A glycine sits in the middle of a helix, with no side chain of its own, among leucines and alanines. It is the landmark of our site on a DUF2007 domain-containing protein, which we approach with a helical minibinder of 73 residues.

Here is the target: MTTAEWQVLTALPHTIAVLLCGALRAEGLRAELERDALGVVYGLNSGGHATRVLVHPDDARPAFELLAELETPV

And here is the starting binder: ESDSFVRFLFKLLSRGTMKKFFKEFIEEQGGEFSDEFMKAYESIIDPMKKSPGKSKPIRKKLEKFLEYIEELQ

Every structure and binding outcome you meet here is computed, not measured.

## Trial 1: F21Y

Here's what F21Y does to this binder: it lowers predicted affinity. The binder's F21, on helix 2, rests against that glycine, the target's G22. With tyrosine, no reliable binding arrangement emerges. Perhaps this shallow spot has no good place for an added hydroxyl. We keep the starting design.

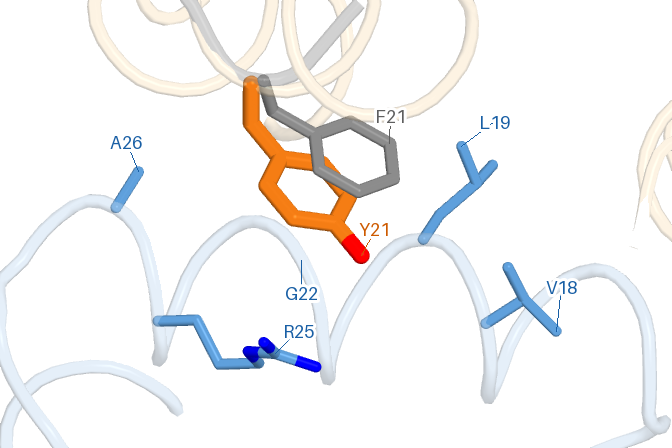
F21Y, with the old side chain in gray, the new in orange, and target residues including L19, G22 and A26 in blue. In every panel, a dashed line is a polar contact in that particular model; only those that persist from model to model count as bonds in the text.

## Trial 2: K11E, R15L, F21M

The predicted outcome of K11E, R15L and F21M is a greatly destabilized complex. The binder's K11 normally hydrogen-bonds to the backbone of target E69, T72 and V74, and its R15 forms salt bridges with target E27 and E69. The variant cannot be placed with confidence. Losing those positive charges may matter, but the ring at 21 goes too.

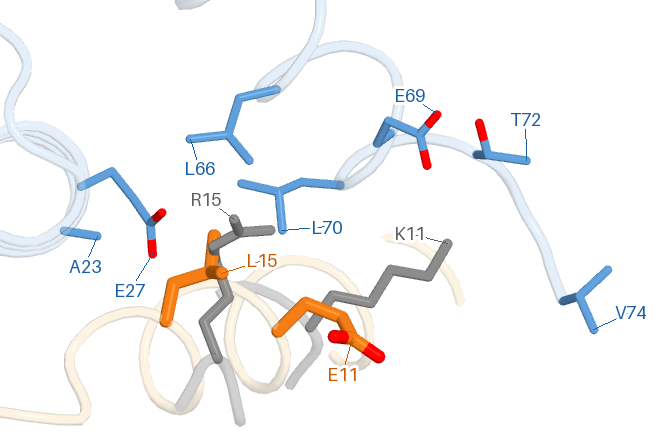
K11E and R15L near target E27, E69, T72 and V74.

## Trial 3: L13M

For the L13M variant, the interface is predicted to bind worse. The binder's L13, on helix 1, only grazes target L19, and the variant's placement is uncertain, so the contacts don't explain the loss.

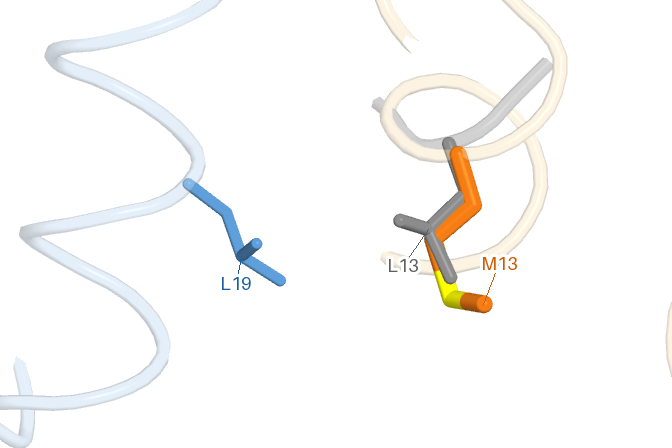
L13M beside target L19.

## Trial 4: I69Q

Due to I69Q, the modelled interaction is severely undermined. The binder's I69, on helix 4, leans on target T15; with glutamine, we get no convincing complex. A flexible, polar side chain is probably a poor substitute for that branched hydrocarbon.

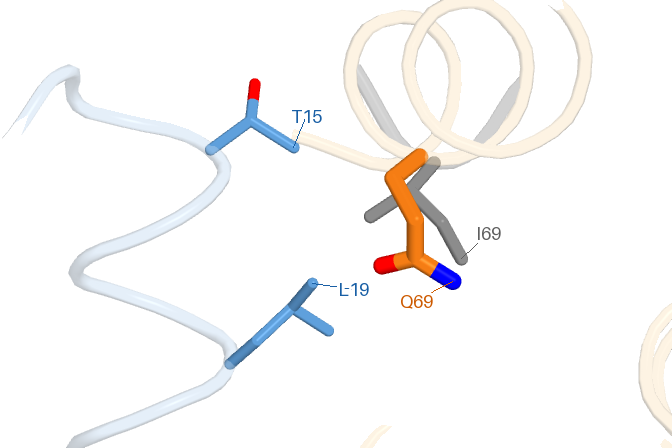
I69Q with target T15 and L19.

## Trial 5: L9K, K11R, L13F

Together, L9K, K11R and L13F seem to diminish predicted affinity sharply. Of these helix 1 residues, only K11 has firm contacts, with the target's backbone and L70, and the variant has no dependable fit. A charge at 9, a reshaped hydrogen-bond donor at 11 or extra bulk at 13 could each be responsible.

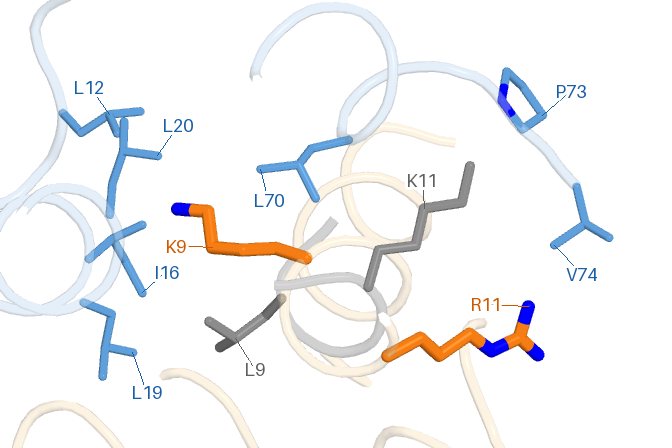
K11R and L9K with target residues including I16, L70 and V74.

## Trial 6: R7K, F8Y, F22V

Here's what R7K, F8Y and F22V do: they lower predicted affinity a great deal. In the running best, binder R7 hydrogen-bonds to the backbone of target P73, binder F8 nestles against target L67, L70 and E71, and binder F22 covers target L19. We cannot say where the variant sits. Adding a hydroxyl to one ring and removing the other may spoil the nonpolar packing.

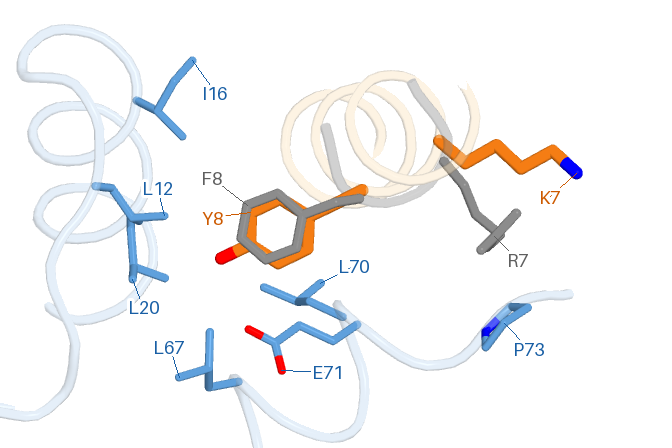
F8Y and R7K near target L67, L70, E71 and P73.

## Trial 7: F5M, L12I, K39Q

The computed outcome of F5M, L12I and K39Q is a more stable complex. On binder helix 1, M5 keeps the contact with target I16, and I12 keeps those with target L19, L20 and L70. Position 39, on helix 3, has no lasting contact either way. Meanwhile, binder F8 gains target I16, and binder R15 stops resting on target L66.

Reshaped hydrophobic side chains may let helix 1 settle better, though no single edit can take the credit. All three go into the running best.

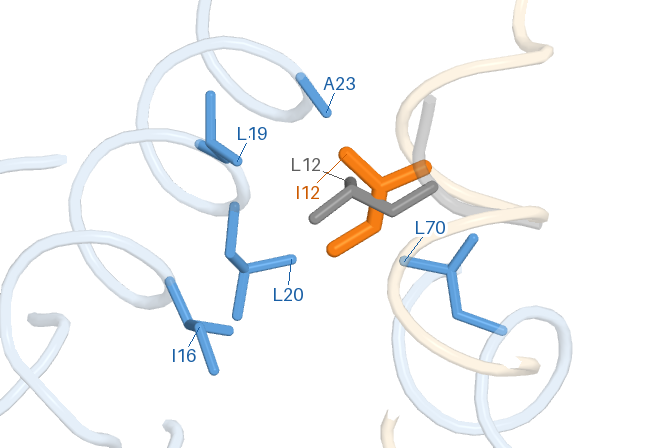
L12I among target I16, L19, L20, A23 and L70.

## Trial 8: L13I, F21H, F22Y

For the L13I, F21H and F22Y variant, the interface is expected to bind far worse. Beforehand, binder F21 lies over target G22, while binder F22 and, faintly, L13 meet target L19. Afterwards, there is no trustworthy arrangement. Both rings become more polar, which plausibly suits this nonpolar face poorly.

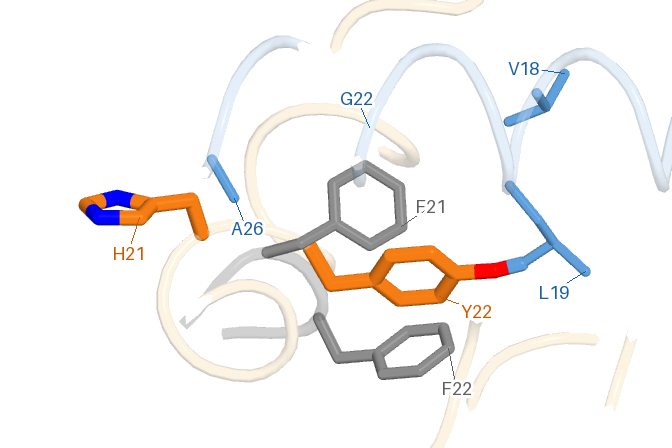
F21H and F22Y with target V18, L19, G22 and A26.

## Trial 9: E42K

Due to E42K, the predicted interaction is reinforced. Neither glutamate nor lysine at this helix 3 position steadily touches the target, so contacts offer no explanation. The charge reversal might help at a distance, since the target is acidic. We carry E42K forward.

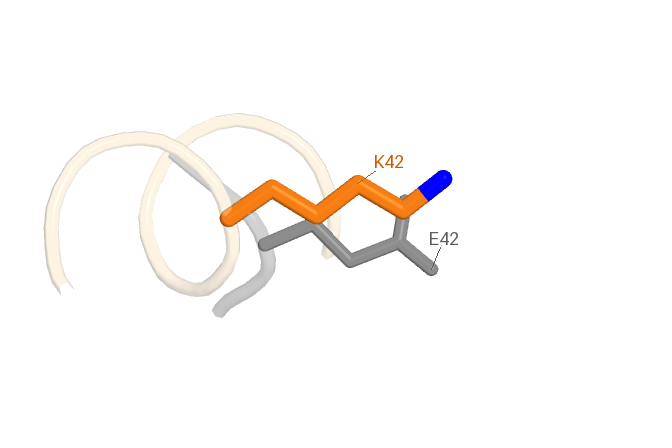
E42K, with no target residue near enough to draw.

## Trial 10: F25M, E70L, Q73E

F25M, E70L and Q73E seem to diminish computed affinity greatly. Binder position 25 loses its packing against target V18, and position 73 its hydrogen bond to target H14. The binder's new L70 presses on target T15, which the glutamate only brushed, but binder I69 lets go of it.

Elsewhere, binder R15 regains target L66, and binder T17 gains a hydrogen bond to target E27. Apparently the losses outweigh these gains, and the running best stands.

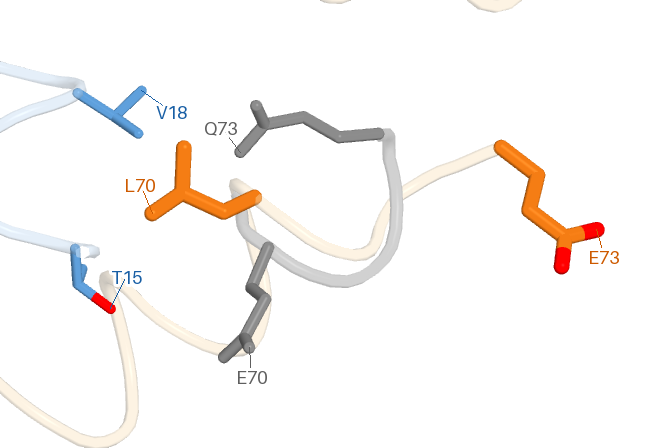
Q73E and E70L near target T15 and V18, with the old binder laid onto the new pose.

## Trial 11: P57K

Here's what P57K does to this binder: it lowers predicted affinity steeply. This helix 4 position has no stable target contact before or after. Proline constrains the backbone, so the cause might lie in the binder's own shape.

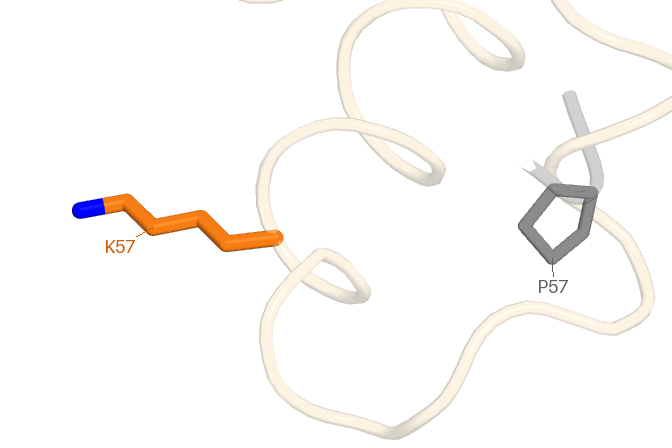
P57K, with the old binder laid onto the new pose and no target residue close enough to draw.

## Trial 12: F21V

The modelled outcome of F21V is a much less stable complex. Valine still meets target G22, and binder M5 even picks up target L12. So keeping a contact is not enough. Taken with F21Y, this suggests that the surface over the glycine prefers a broad, flat ring with no polar group.

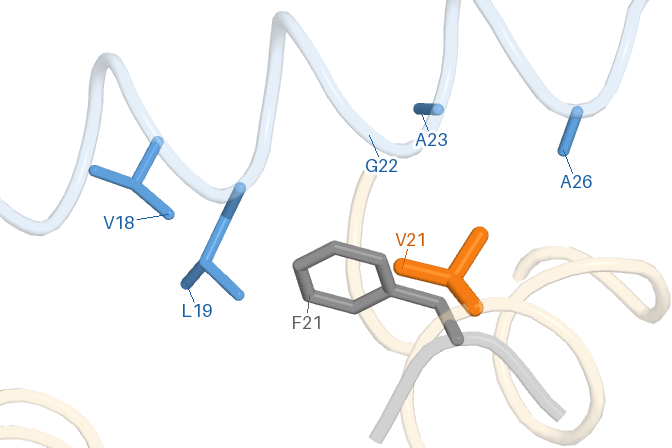
F21V with target G22 and its neighbours V18, L19, A23 and A26.

## Trial 13: K64D

For the K64D variant, predicted binding is far worse. The binder's K64 has no persistent target contact, and the variant's position is unresolved, so we can only speculate. Aspartate may weaken helix 4, and it adds negative charge against an acidic partner.

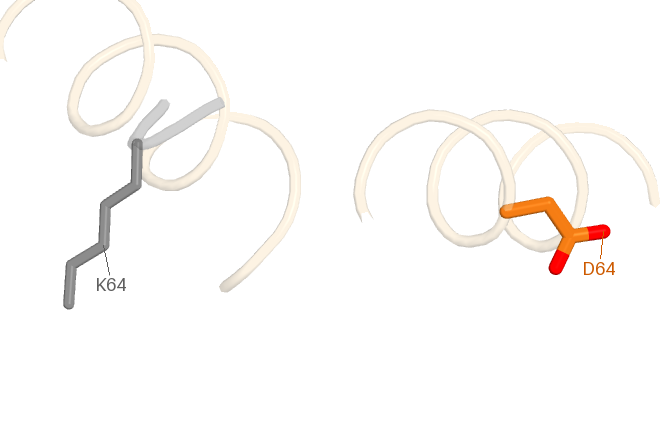
K64D laid onto the earlier design's pose, with no target residue within drawing range.

## Trial 14: R7Q

Due to R7Q, the computed interaction is reinforced. By now, binder R7 only skims target P73, and glutamine just as lightly skims target V74. The gains come next door on helix 1: binder L9 meets target L44, and binder F10 and K11 settle against target V74. The shorter, neutral side chain may let the target's tail lie closer. R7Q joins the running best.

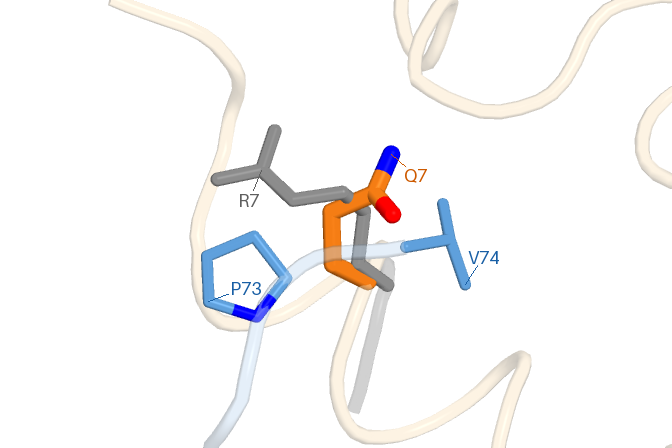
R7Q beside target P73 and V74.

## Trial 15: T17A, S43M, K60R

T17A, S43M and K60R seem to cut predicted affinity heavily. Only T17, on binder helix 2, has a regular contact, with target A26, and the variant yields no credible complex. Alanine may be too small there, but the other edits could contribute.

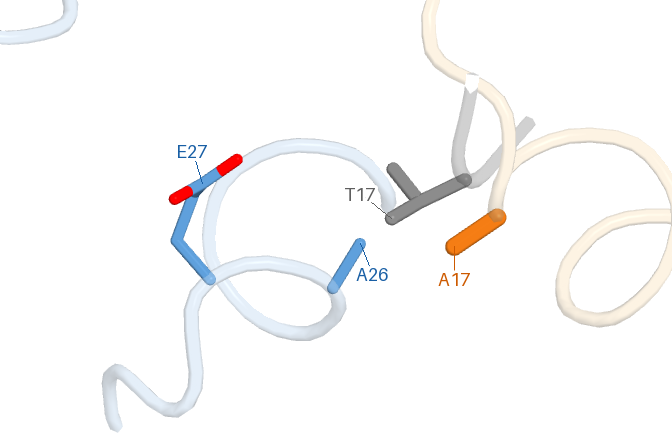
T17A beside target A26 and E27.

## Trial 16: T17A, K54V, P57K

Here's what T17A, K54V and P57K do: they leave expected affinity far lower. Again the side chain facing target A26 shrinks, while binder K54 and P57 have no consistent contacts to lose. The new geometry is uncertain. Since P57K is costly alone, we cannot pin this on T17A.

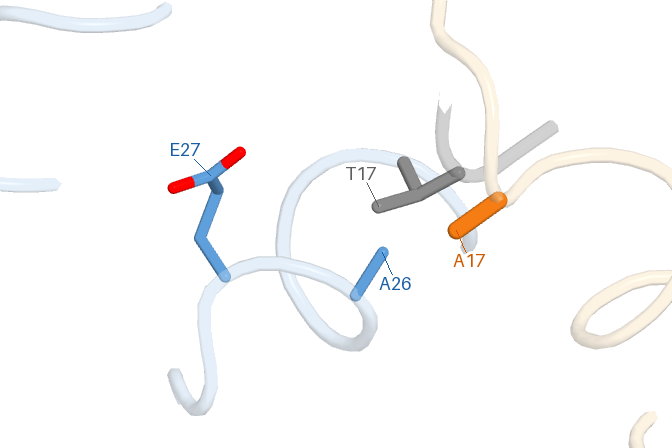
T17A in this variant, with target A26 and E27.

## Trial 17: F33P, P47F, P57K

The predicted outcome of F33P, P47F and P57K is a strongly destabilized complex. None of the original residues, in a binder loop, helix 3 and helix 4 respectively, holds on to the target, and the variant finds no clear seat. P57K may suffice, though the other proline changes could also disturb the fold. We keep none of them.

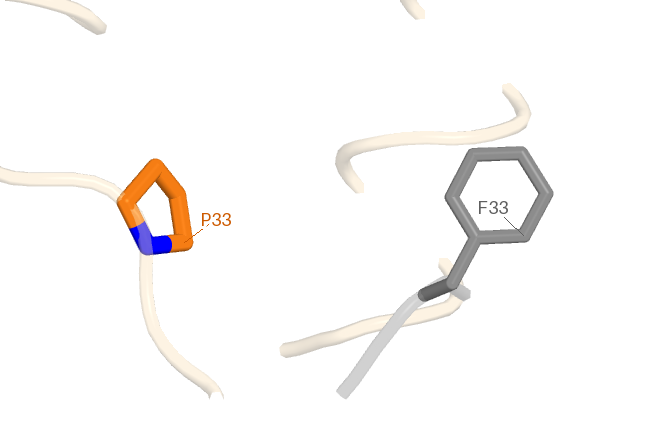
F33P laid onto the earlier design's pose, with no target residue close enough to show.

## What this target wants

The overall best is the design from trial 14, carrying F5M, R7Q, L12I, K39Q and E42K. It is predicted to bind far better than the start, with a confidently modelled interface.

Here is its sequence: ESDSMVQFLFKILSRGTMKKFFKEFIEEQGGEFSDEFMQAYKSIIDPMKKSPGKSKPIRKKLEKFLEYIEELQ

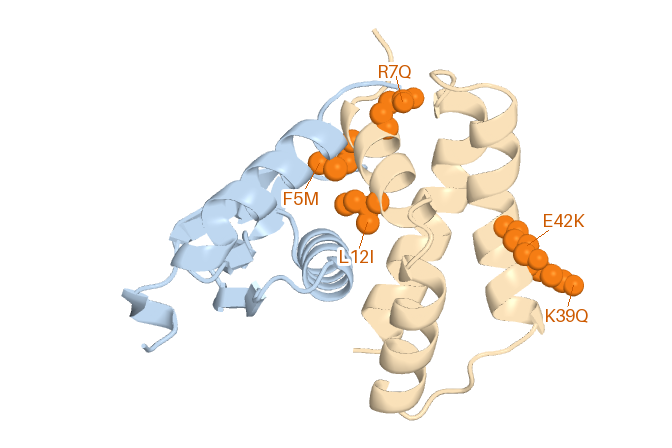
The whole final complex, with the target in pale blue, the binder in pale orange and the side chains that differ from the start as orange spheres.

So what do the predictions favor? First, a hydrophobic face on binder helix 1. Its M5 and L9 meet target I16 and L44, its F8 spans target L12, I16, L67, L70 and E71, and its I12 sits against target L19, L20 and L70. On helix 2, they favor phenylalanines at 21, 22 and 25, over target G22, L19 and V18 respectively, with the clearest evidence at 21. On helix 4, binder R59, L62, E63 and L66 gather around target L44, and a nonpolar I69 covers target T15.

Second, the favored design keeps polar partners at the rim, though these are only ever edited in combination. Binder K11 engages the target's tail backbone and E69, binder R15 pairs with target E27, and binder Q73 hydrogen-bonds to target H14. The predictions also prefer glutamine to arginine at binder position 7, and lysine to glutamate at 42.

Finally, they disfavor a smaller or more polar side chain at binder position 21, glutamine at 69 and methionine at 13. They also penalize lysine at 57 and aspartate at 64, so a residue without a lasting target contact is not necessarily free to change.